Mutating an antibody against a phage head closure protein

The antibody Fv covers a strand-and-loop surface of the phage head closure protein from Campylobacter ureolyticus, where charged side chains lie among aromatic and aliphatic ones. All structures and outcomes here are computed, not measured.

Target: MRVGKLRHRIEIYKFDEIFNEYGEAELKEVFVKKIWAFMDAIKGDEKYINDKQMSEVDYKFEIRFLKNLDESYFIKFKDKIFDIKSVINPYEKNERLLLNCTQRKRDYK

Starting antibody: VH: EVQLQESGPGLVQPSQSLSITCTVSGFSHLVYQDHWVRQSPGKGLEWLGVIGLDDKLFYNAAFISRLSISKDNSKSQVFFKMNSLQTNDTAIYFCVRMDLLYLDETYWGQGTLVTVSA VL: DVLMTQTPLSLPVSLGDQASISCRSSQTLLNENGNNKLEWYLQKPGQSPKLLIYKASNRASGVPDRFSGSGSGTDFTLKISRVEAADLGVYYCFQSLQVPYTFGGGTKLEIK

Backbone model:
Amino acid sequence: MRVGKLRHRIEIYKFDEIFNEYGEAELKEVFVKKIWAFMDAIKGDEKYINDKQMSEVDYKFEIRFLKNLDESYFIKFKDKIFDIKSVINPYEKNERLLLNCTQRKRDYK
Amino acid sequence: EVQLQESGPGLVQPSQSLSITCTVSGFSHLVYQDHWVRQSPGKGLEWLGVIGLDDKLFYNAAFISRLSISKDNSKSQVFFKMNSLQTNDTAIYFCVRMDLLYLDETYWGQGTLVTVSA
Amino acid sequence: DVLMTQTPLSLPVSLGDQASISCRSSQTLLNENGNNKLEWYLQKPGQSPKLLIYKASNRASGVPDRFSGSGSGTDFTLKISRVEAADLGVYYCFQSLQVPYTFGGGTKLEIK
Repeated sequence: MRVGKLRHRIEIYKFDEIFNEYGEAELKEVFVKKIWAFMDAIKGDEKYINDKQMSEVDYKFEIRFLKNLDESYFIKFKDKIFDIKSVINPYEKNERLLLNCTQRKRDYK
Repeated sequence: EVQLQESGPGLVQPSQSLSITCTVSGFSHLVYQDHWVRQSPGKGLEWLGVIGLDDKLFYNAAFISRLSISKDNSKSQVFFKMNSLQTNDTAIYFCVRMDLLYLDETYWGQGTLVTVSA
Repeated sequence: DVLMTQTPLSLPVSLGDQASISCRSSQTLLNENGNNKLEWYLQKPGQSPKLLIYKASNRASGVPDRFSGSGSGTDFTLKISRVEAADLGVYYCFQSLQVPYTFGGGTKLEIK
């Protein structure tokens, strides 16, 4: 990283399953919150072209503490979707959360 | 590799209850449904019910008075219970997991034969 | 309940032939989002059903391109352009628009 941490505006979402009056199931994305995050990538710009379709690119987001955030949530940022793999509350201090994420490569629509 | 395995009693007497456990392994997604389906020579494939996100349930109305579906996510298990069995409930019973995000990821167990005989 | 009617009940073929299987529903399967809630399954002898086609026309992962689904509303067709031995078995259509979800009666694809 040539510069310090980048601060970005991210959106947090979760899934909900909606059944209509006939019992048809539909998966919906539910907006939860828009929040500031510091974003770290594992030297991804140096390996960007290598295996975009097959590469495992890990992103880390640091946000303020949010109650009840877990791995069932996901992040939208710059038209990309990031699935949360782990949520770390350093020293259980409830000050900040570290979100270890992977970029979702497959379109579910 | 995703695998579903049904474990049931095999032989059941009329008027008794049926319990089947479906154990799921190798599945790593968070958004899915678990369905129960049975297959018999006289009626073909019959959908029985579904348990989805947040334990949301739908049952086939023909079975709703005697059917319950539940799950234990900590054990990766889905439970099927049907009361008041009759001989026409003889069938192969399947659990089926359908991914809600990746719609082409649907997995069936091998099925367990349940015979209802006096 | 949505009735799913498959024809033919039995379809004898020679290897390499085209095969065409029809599924007709008693009500439209097109949902409010423009998607047909119709799937096709193949059950080979002694096996559980396996998904071939979802949303009427989308091939599931690993399904050869000789399988194609078409149709909308109440009339749906599964075509196999060149039948192979591995394609033999019973084909089922399935709707998930309205509870109870229902299957067709099946079409047995078998050698002449």

Antibody residues are marked HC (heavy chain) or LC (light chain) and numbered sequentially along each chain; unmarked residues belong to the target. Each mutant is compared with the parent, the best design so far, and its mutations are carried forward only if it does better.

1. Aspartate in place of HC Glu105, with arginine in place of LC Ser96, is predicted to underperform the parent. The shorter acid loses the salt bridge to Arg106, probably for lack of reach. The new arginine, like the serine, only grazes Glu24.

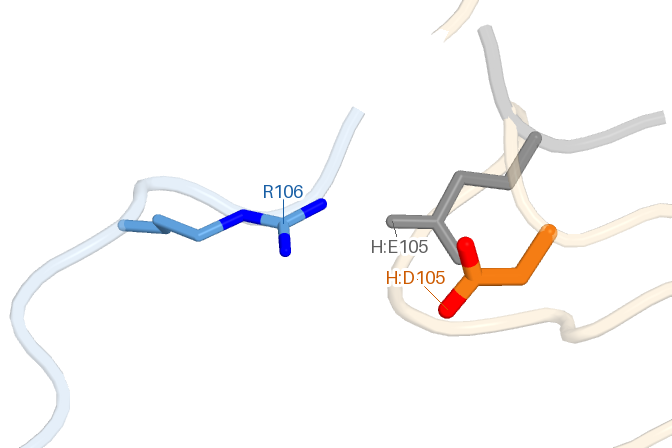
Aspartate in place of HC Glu105 near Arg106, with the old side chain gray, the new one orange and the target blue. Throughout, dashed lines are the polar contacts of just the one model drawn; the text goes by what most predictions agree on, which may be fewer bonds.

2. With arginine in place of HC Gln33 and glutamate in place of HC Leu103, the complex shows essentially unchanged predicted binding. A hydrogen bond to Glu17 becomes a salt bridge, while the glutamate merely brushes Lys109. HC Leu101 loses its packing against Leu27 and Tyr108, which may offset any gain.

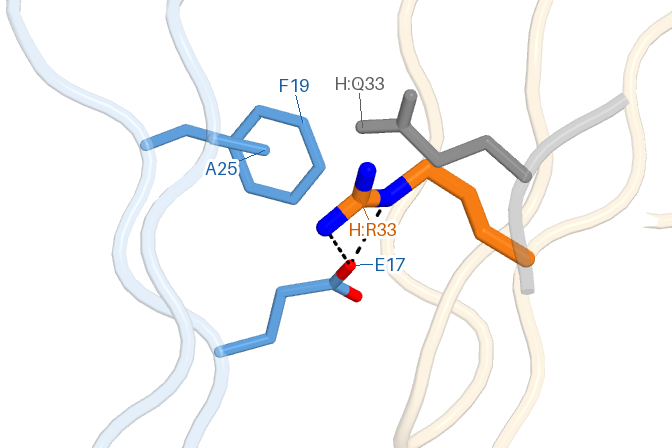
Arginine in place of HC Gln33, with Glu17, Phe19 and Ala25.

3. Tyrosine in place of LC Lys37, with aspartate in place of LC Lys55, greatly weakens predicted affinity. In the parent, LC Lys37 forms a salt bridge with Glu24; the mutant cannot be placed reliably. Removing two positive charges probably suits this acidic loop poorly.

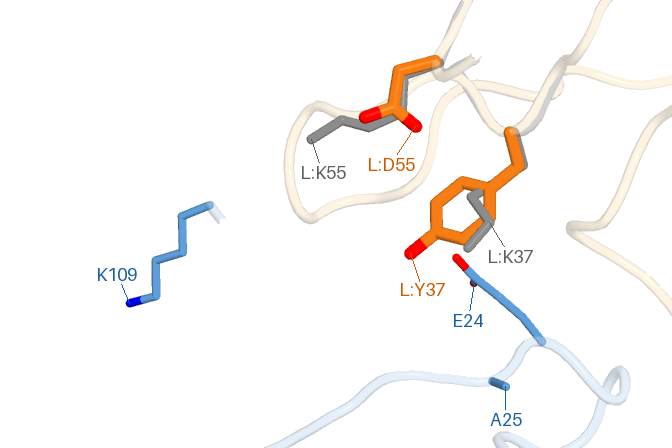
Tyrosine in place of LC Lys37 and aspartate in place of LC Lys55, overlaid on the parent's pose, with Glu24, Ala25 and Lys109.

4. Glutamine in place of HC Asp104, with aspartate in place of LC Tyr101, is predicted to fall far below the parent. The old side chains pair with Arg106 and hydrogen-bond to the Gly23 backbone, respectively. Either loss could matter, but the mutant's binding geometry is uncertain.

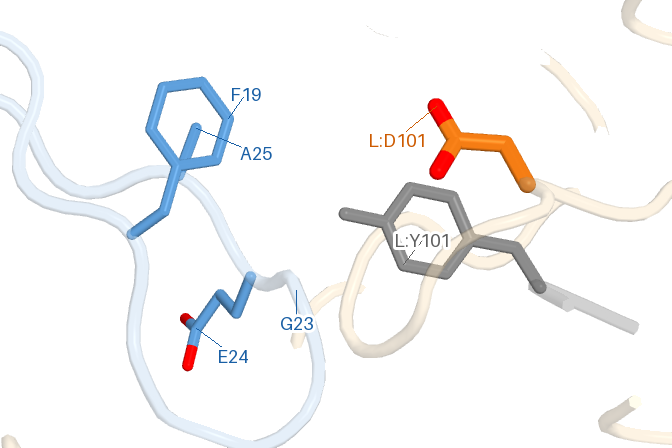
Aspartate in place of LC Tyr101, with Phe19, Gly23, Glu24 and Ala25.

5. With threonine in place of HC Gln33 and leucine in place of LC Tyr101, modelled binding is impaired. No dependable complex emerges. Threonine may be too short to reach Glu17, and leucine has no hydroxyl to offer Gly23.

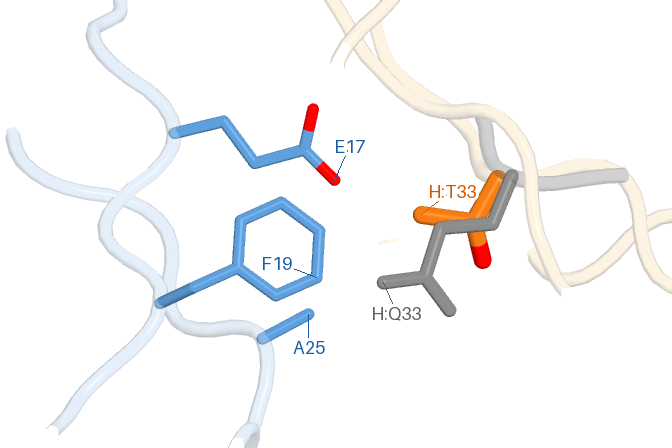
Threonine in place of HC Gln33, with Glu17, Phe19 and Ala25.

6. Tyrosine in place of HC Phe58, with valine in place of HC Leu100, leaves predicted affinity about as it is. The aromatic ring still rests on Phe19 and Gly23. The smaller valine keeps Leu27 but loses Glu17, against which HC Gln33 now packs.

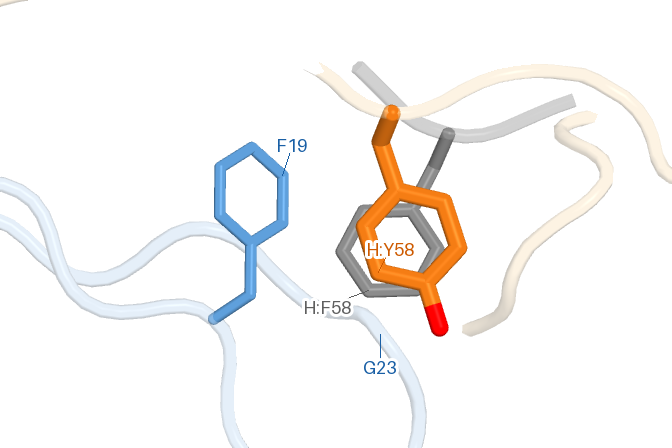
Tyrosine in place of HC Phe58, with Phe19 and Gly23.

7. Glutamate in place of HC Gln33, with arginine in place of HC Lys56, is computed to underperform the parent badly. The glutamine hydrogen-bonds to Glu17, and the lysine pairs with Asp16. The new contacts are unresolved, but an acid facing Glu17 plausibly repels it.

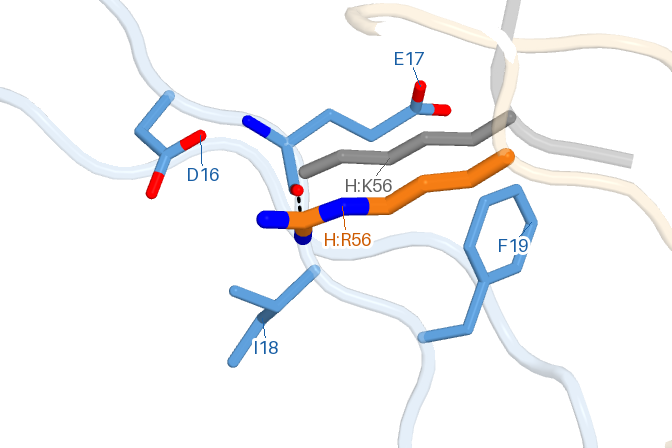
Arginine in place of HC Lys56, with Asp16, Glu17 and Phe19.

8. With tyrosine in place of HC Gln33 and serine in place of LC Tyr101, the complex shows poorer predicted binding. The side chains that hydrogen-bond to Glu17 and Gly23 give way to a bulkier and a much shorter one. A poor fit is plausible, though no trustworthy structure confirms it.

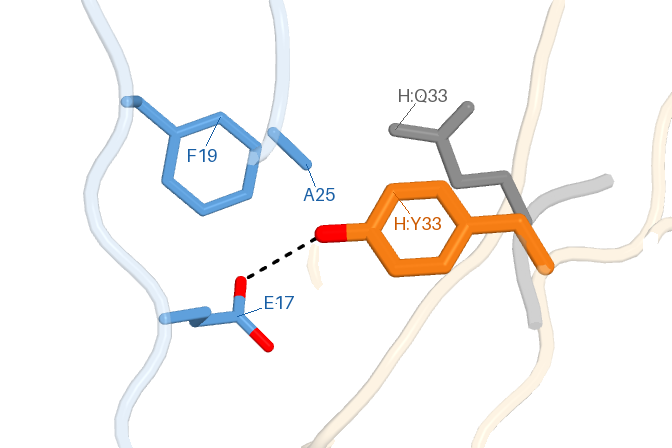
Tyrosine in place of HC Gln33, with Glu17, Phe19 and Ala25.

9. Tyrosine in place of HC Leu30, with arginine in place of HC Lys56, weakens predicted affinity. Tyrosine still touches Ser72, and arginine keeps the lysine's contacts with Asp16, Glu17 and Phe19. HC Leu101 loses Leu27, but that also happens in tolerated mutants, so the contacts explain little.

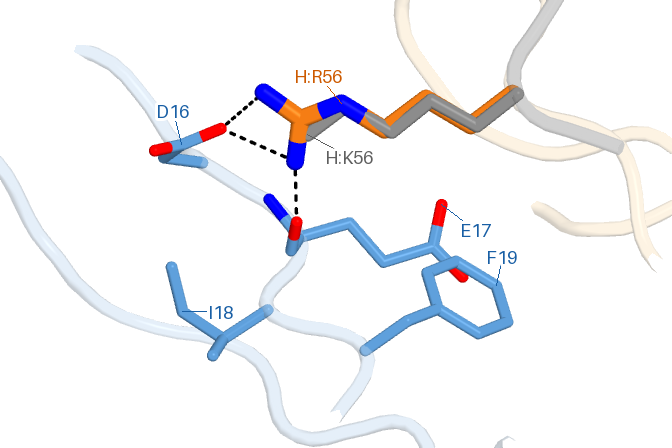
Arginine in place of HC Lys56, beside target residues Asp16 through Phe19.

10. Arginine in place of both HC Gln33 and HC Lys56 is predicted to underperform the parent. Salt bridges form with Glu17 and Asp16, so charge pairing does not explain the decline. Since mutant 2 tolerates HC Arg33, suspicion falls on HC Arg56, although it is not tested alone.

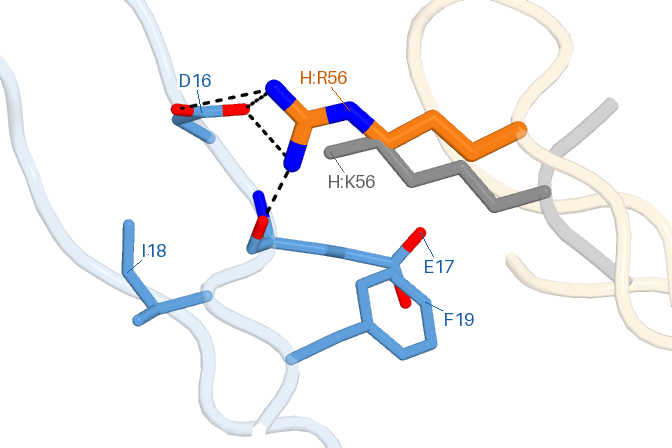
Arginine in place of HC Lys56, with Asp16, Glu17, Ile18 and Phe19.

11. With glutamate in place of both HC Leu53 and HC Tyr102, predicted binding is severely impaired. The parent's residues lie against Glu17 and Arg106, respectively. The mutant finds no convincing orientation, perhaps because it brings another acid toward Asp16 and Glu17.

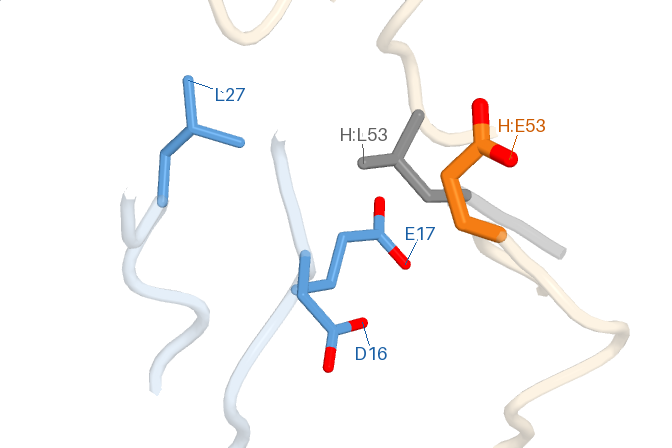
Glutamate in place of HC Leu53, with Asp16, Glu17 and Leu27.

12. Phenylalanine in place of HC Leu101, with leucine in place of LC Asn31, sharply weakens expected affinity. HC Leu101 sits among Phe15, Leu27 and Tyr108, where a ring may be too large, and leucine cannot reproduce the asparagine's hydrogen bond to Glu24. The modelled complex is too uncertain to separate these explanations.

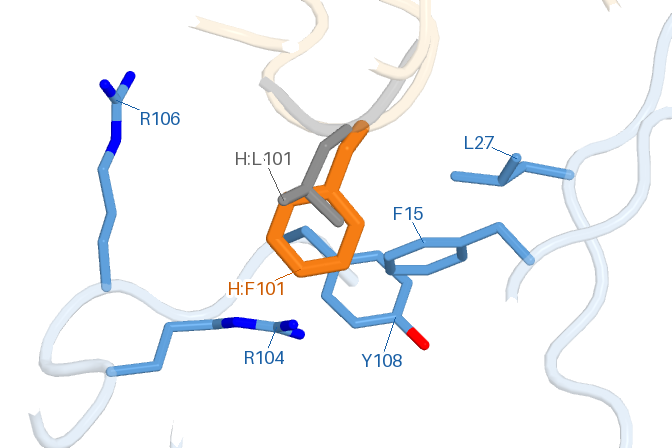
Phenylalanine in place of HC Leu101, overlaid on the parent's pose, with Phe15, Leu27 and Tyr108.

13. Glutamine in place of HC Asp104, with tyrosine in place of LC Leu97, is predicted to trail the parent. Neutral glutamine cannot keep the salt bridge to Arg106, and tyrosine may crowd Glu24, where the leucine packs. Without a reliable structure, both remain conjecture.

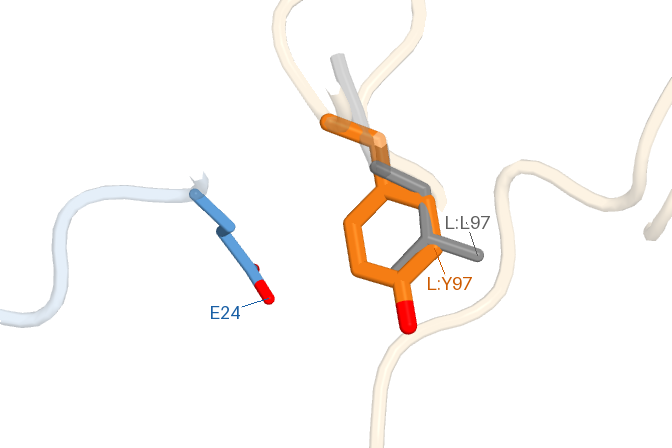
Tyrosine in place of LC Leu97, with Glu24.

14. With arginine in place of HC Lys56 and phenylalanine in place of HC Glu105, computed binding is impaired. Both original residues form salt bridges, to Asp16 and Arg106 respectively, and phenylalanine cannot maintain the second. How the mutant sits is unclear.

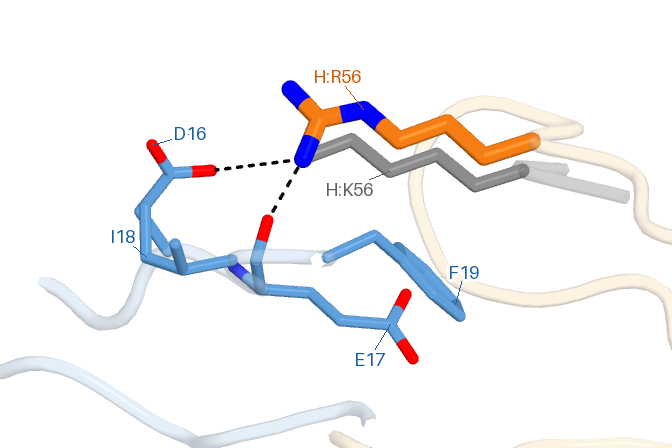
Arginine in place of HC Lys56, near Asp16, Glu17 and Phe19.

15. Arginine in place of HC Leu100, with isoleucine in place of LC Leu97, improves predicted affinity. Packing against Glu17 and Leu27 gives way to a salt bridge with Glu17, while isoleucine preserves the contact with Glu24. LC Lys37 also gains a hydrogen bond to the Ala25 backbone. Charge pairing is a plausible cause, though neither mutation is isolated. Both pass into the new parent.

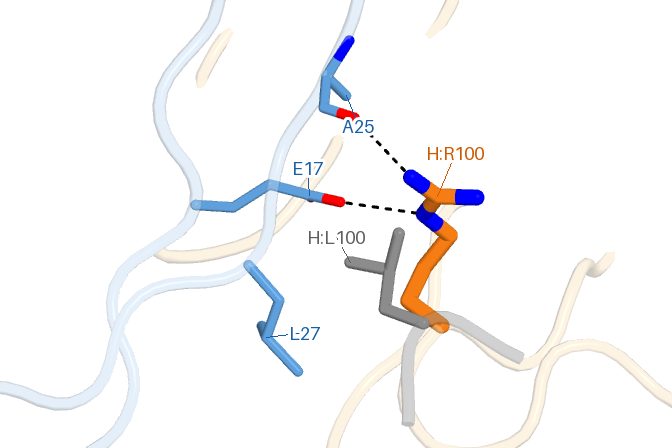
Arginine in place of HC Leu100, with Glu17, Ala25 and Leu27.

16. Arginine in place of both HC Asp54 and HC Tyr102 is predicted to outperform the parent. HC Arg54 turns a like-charge encounter with Asp16 into a salt bridge and hydrogen-bonds to Ser72 and the Phe15 backbone, although it approaches the positive Lys14. HC Arg102 gives up the tyrosine's packing on Arg106, Asp107 and Tyr108, and HC Asp104 loses its salt bridge. The gains around Asp16 appear to outweigh these losses, and both mutations are kept.

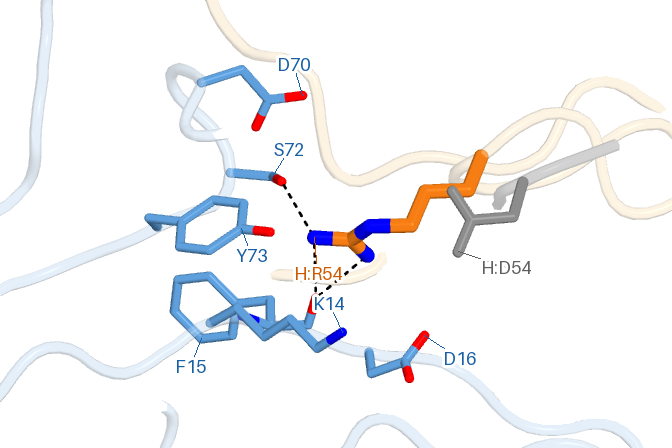
Arginine in place of HC Asp54, with Lys14, Phe15, Asp16 and Ser72.

17. With aspartate in place of LC Asn31 and glycine in place of LC Val99, predicted binding is about unchanged. Aspartate loses the hydrogen bonds to Glu24 and Glu26, and LC Lys37 releases Glu24 and Ala25. Glycine loses Gly23 but keeps the backbone hydrogen bond to Tyr22, which needs no side chain. New contacts, including a salt bridge from HC Asp104 to Lys109, may compensate.

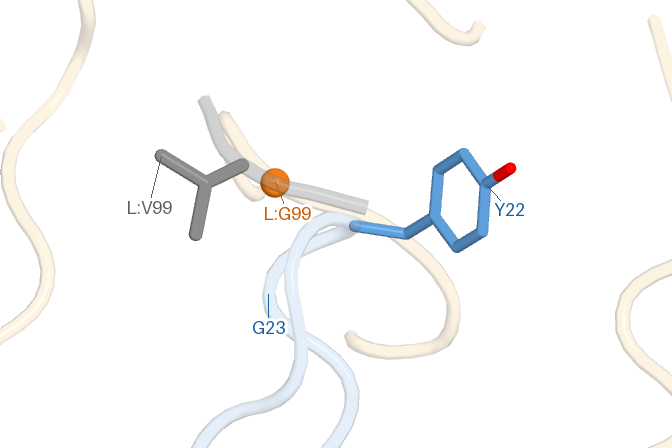
Glycine in place of LC Val99, with Tyr22 and Gly23.

18. Histidine in place of LC Asn31, with phenylalanine in place of LC Gln98, greatly weakens predicted affinity. Histidine holds Glu24 but loses Glu26, while phenylalanine keeps the contact with Tyr22. LC Lys37 loses its salt bridge, but mutant 17 tolerates similar losses, so the size of the drop is unexplained.

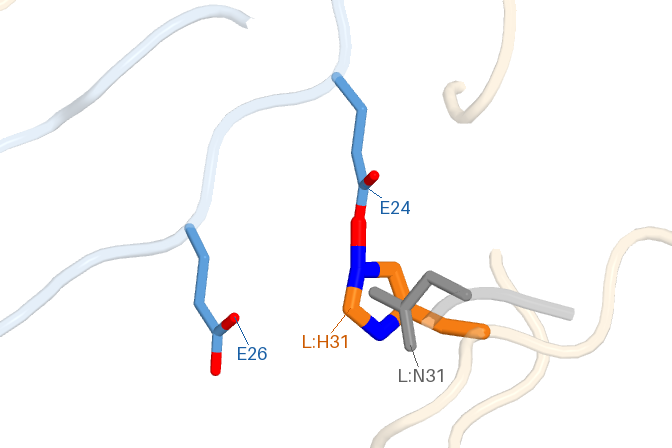
Histidine in place of LC Asn31, with Glu24 and Glu26.

The best design is mutant 16, which carries HC Arg54, HC Arg100, HC Arg102 and LC Ile97. It is predicted to bind far better than the starting antibody, with moderate confidence in the modelled interface.

Final antibody: VH: EVQLQESGPGLVQPSQSLSITCTVSGFSHLVYQDHWVRQSPGKGLEWLGVIGLRDKLFYNAAFISRLSISKDNSKSQVFFKMNSLQTNDTAIYFCVRMDRLRLDETYWGQGTLVTVSA VL: DVLMTQTPLSLPVSLGDQASISCRSSQTLLNENGNNKLEWYLQKPGQSPKLLIYKASNRASGVPDRFSGSGSGTDFTLKISRVEAADLGVYYCFQSIQVPYTFGGGTKLEIK

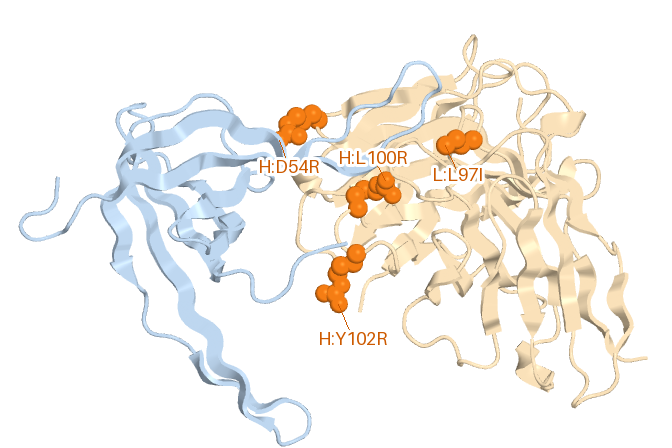
The whole final complex, with the target pale blue, the antibody pale orange and the side chains that differ from the start as orange spheres.

The predictions favor positive side chains facing the target's acids: HC Arg54 at Asp16, HC Arg100 at Glu17 and LC Lys37 at Glu24. Nonpolar packing surrounds these, with HC Val31, HC Leu53 and HC Leu101 on Phe15, and an aromatic ring at HC position 58 on Phe19. Hydrogen-bond donors complete the interface, notably glutamine or arginine at HC position 33 for Glu17 and LC Tyr101 for the Gly23 backbone.

The predictions disfavor mutants that put acids at HC positions 33 or 53, replace LC Lys37 or LC Tyr101, or add bulk at HC Leu101 or LC Asn31. Positive charge alone does not suffice, since every mutant with arginine in place of HC Lys56 fares worse. Because all the mutations come in pairs, each single-position preference remains an inference.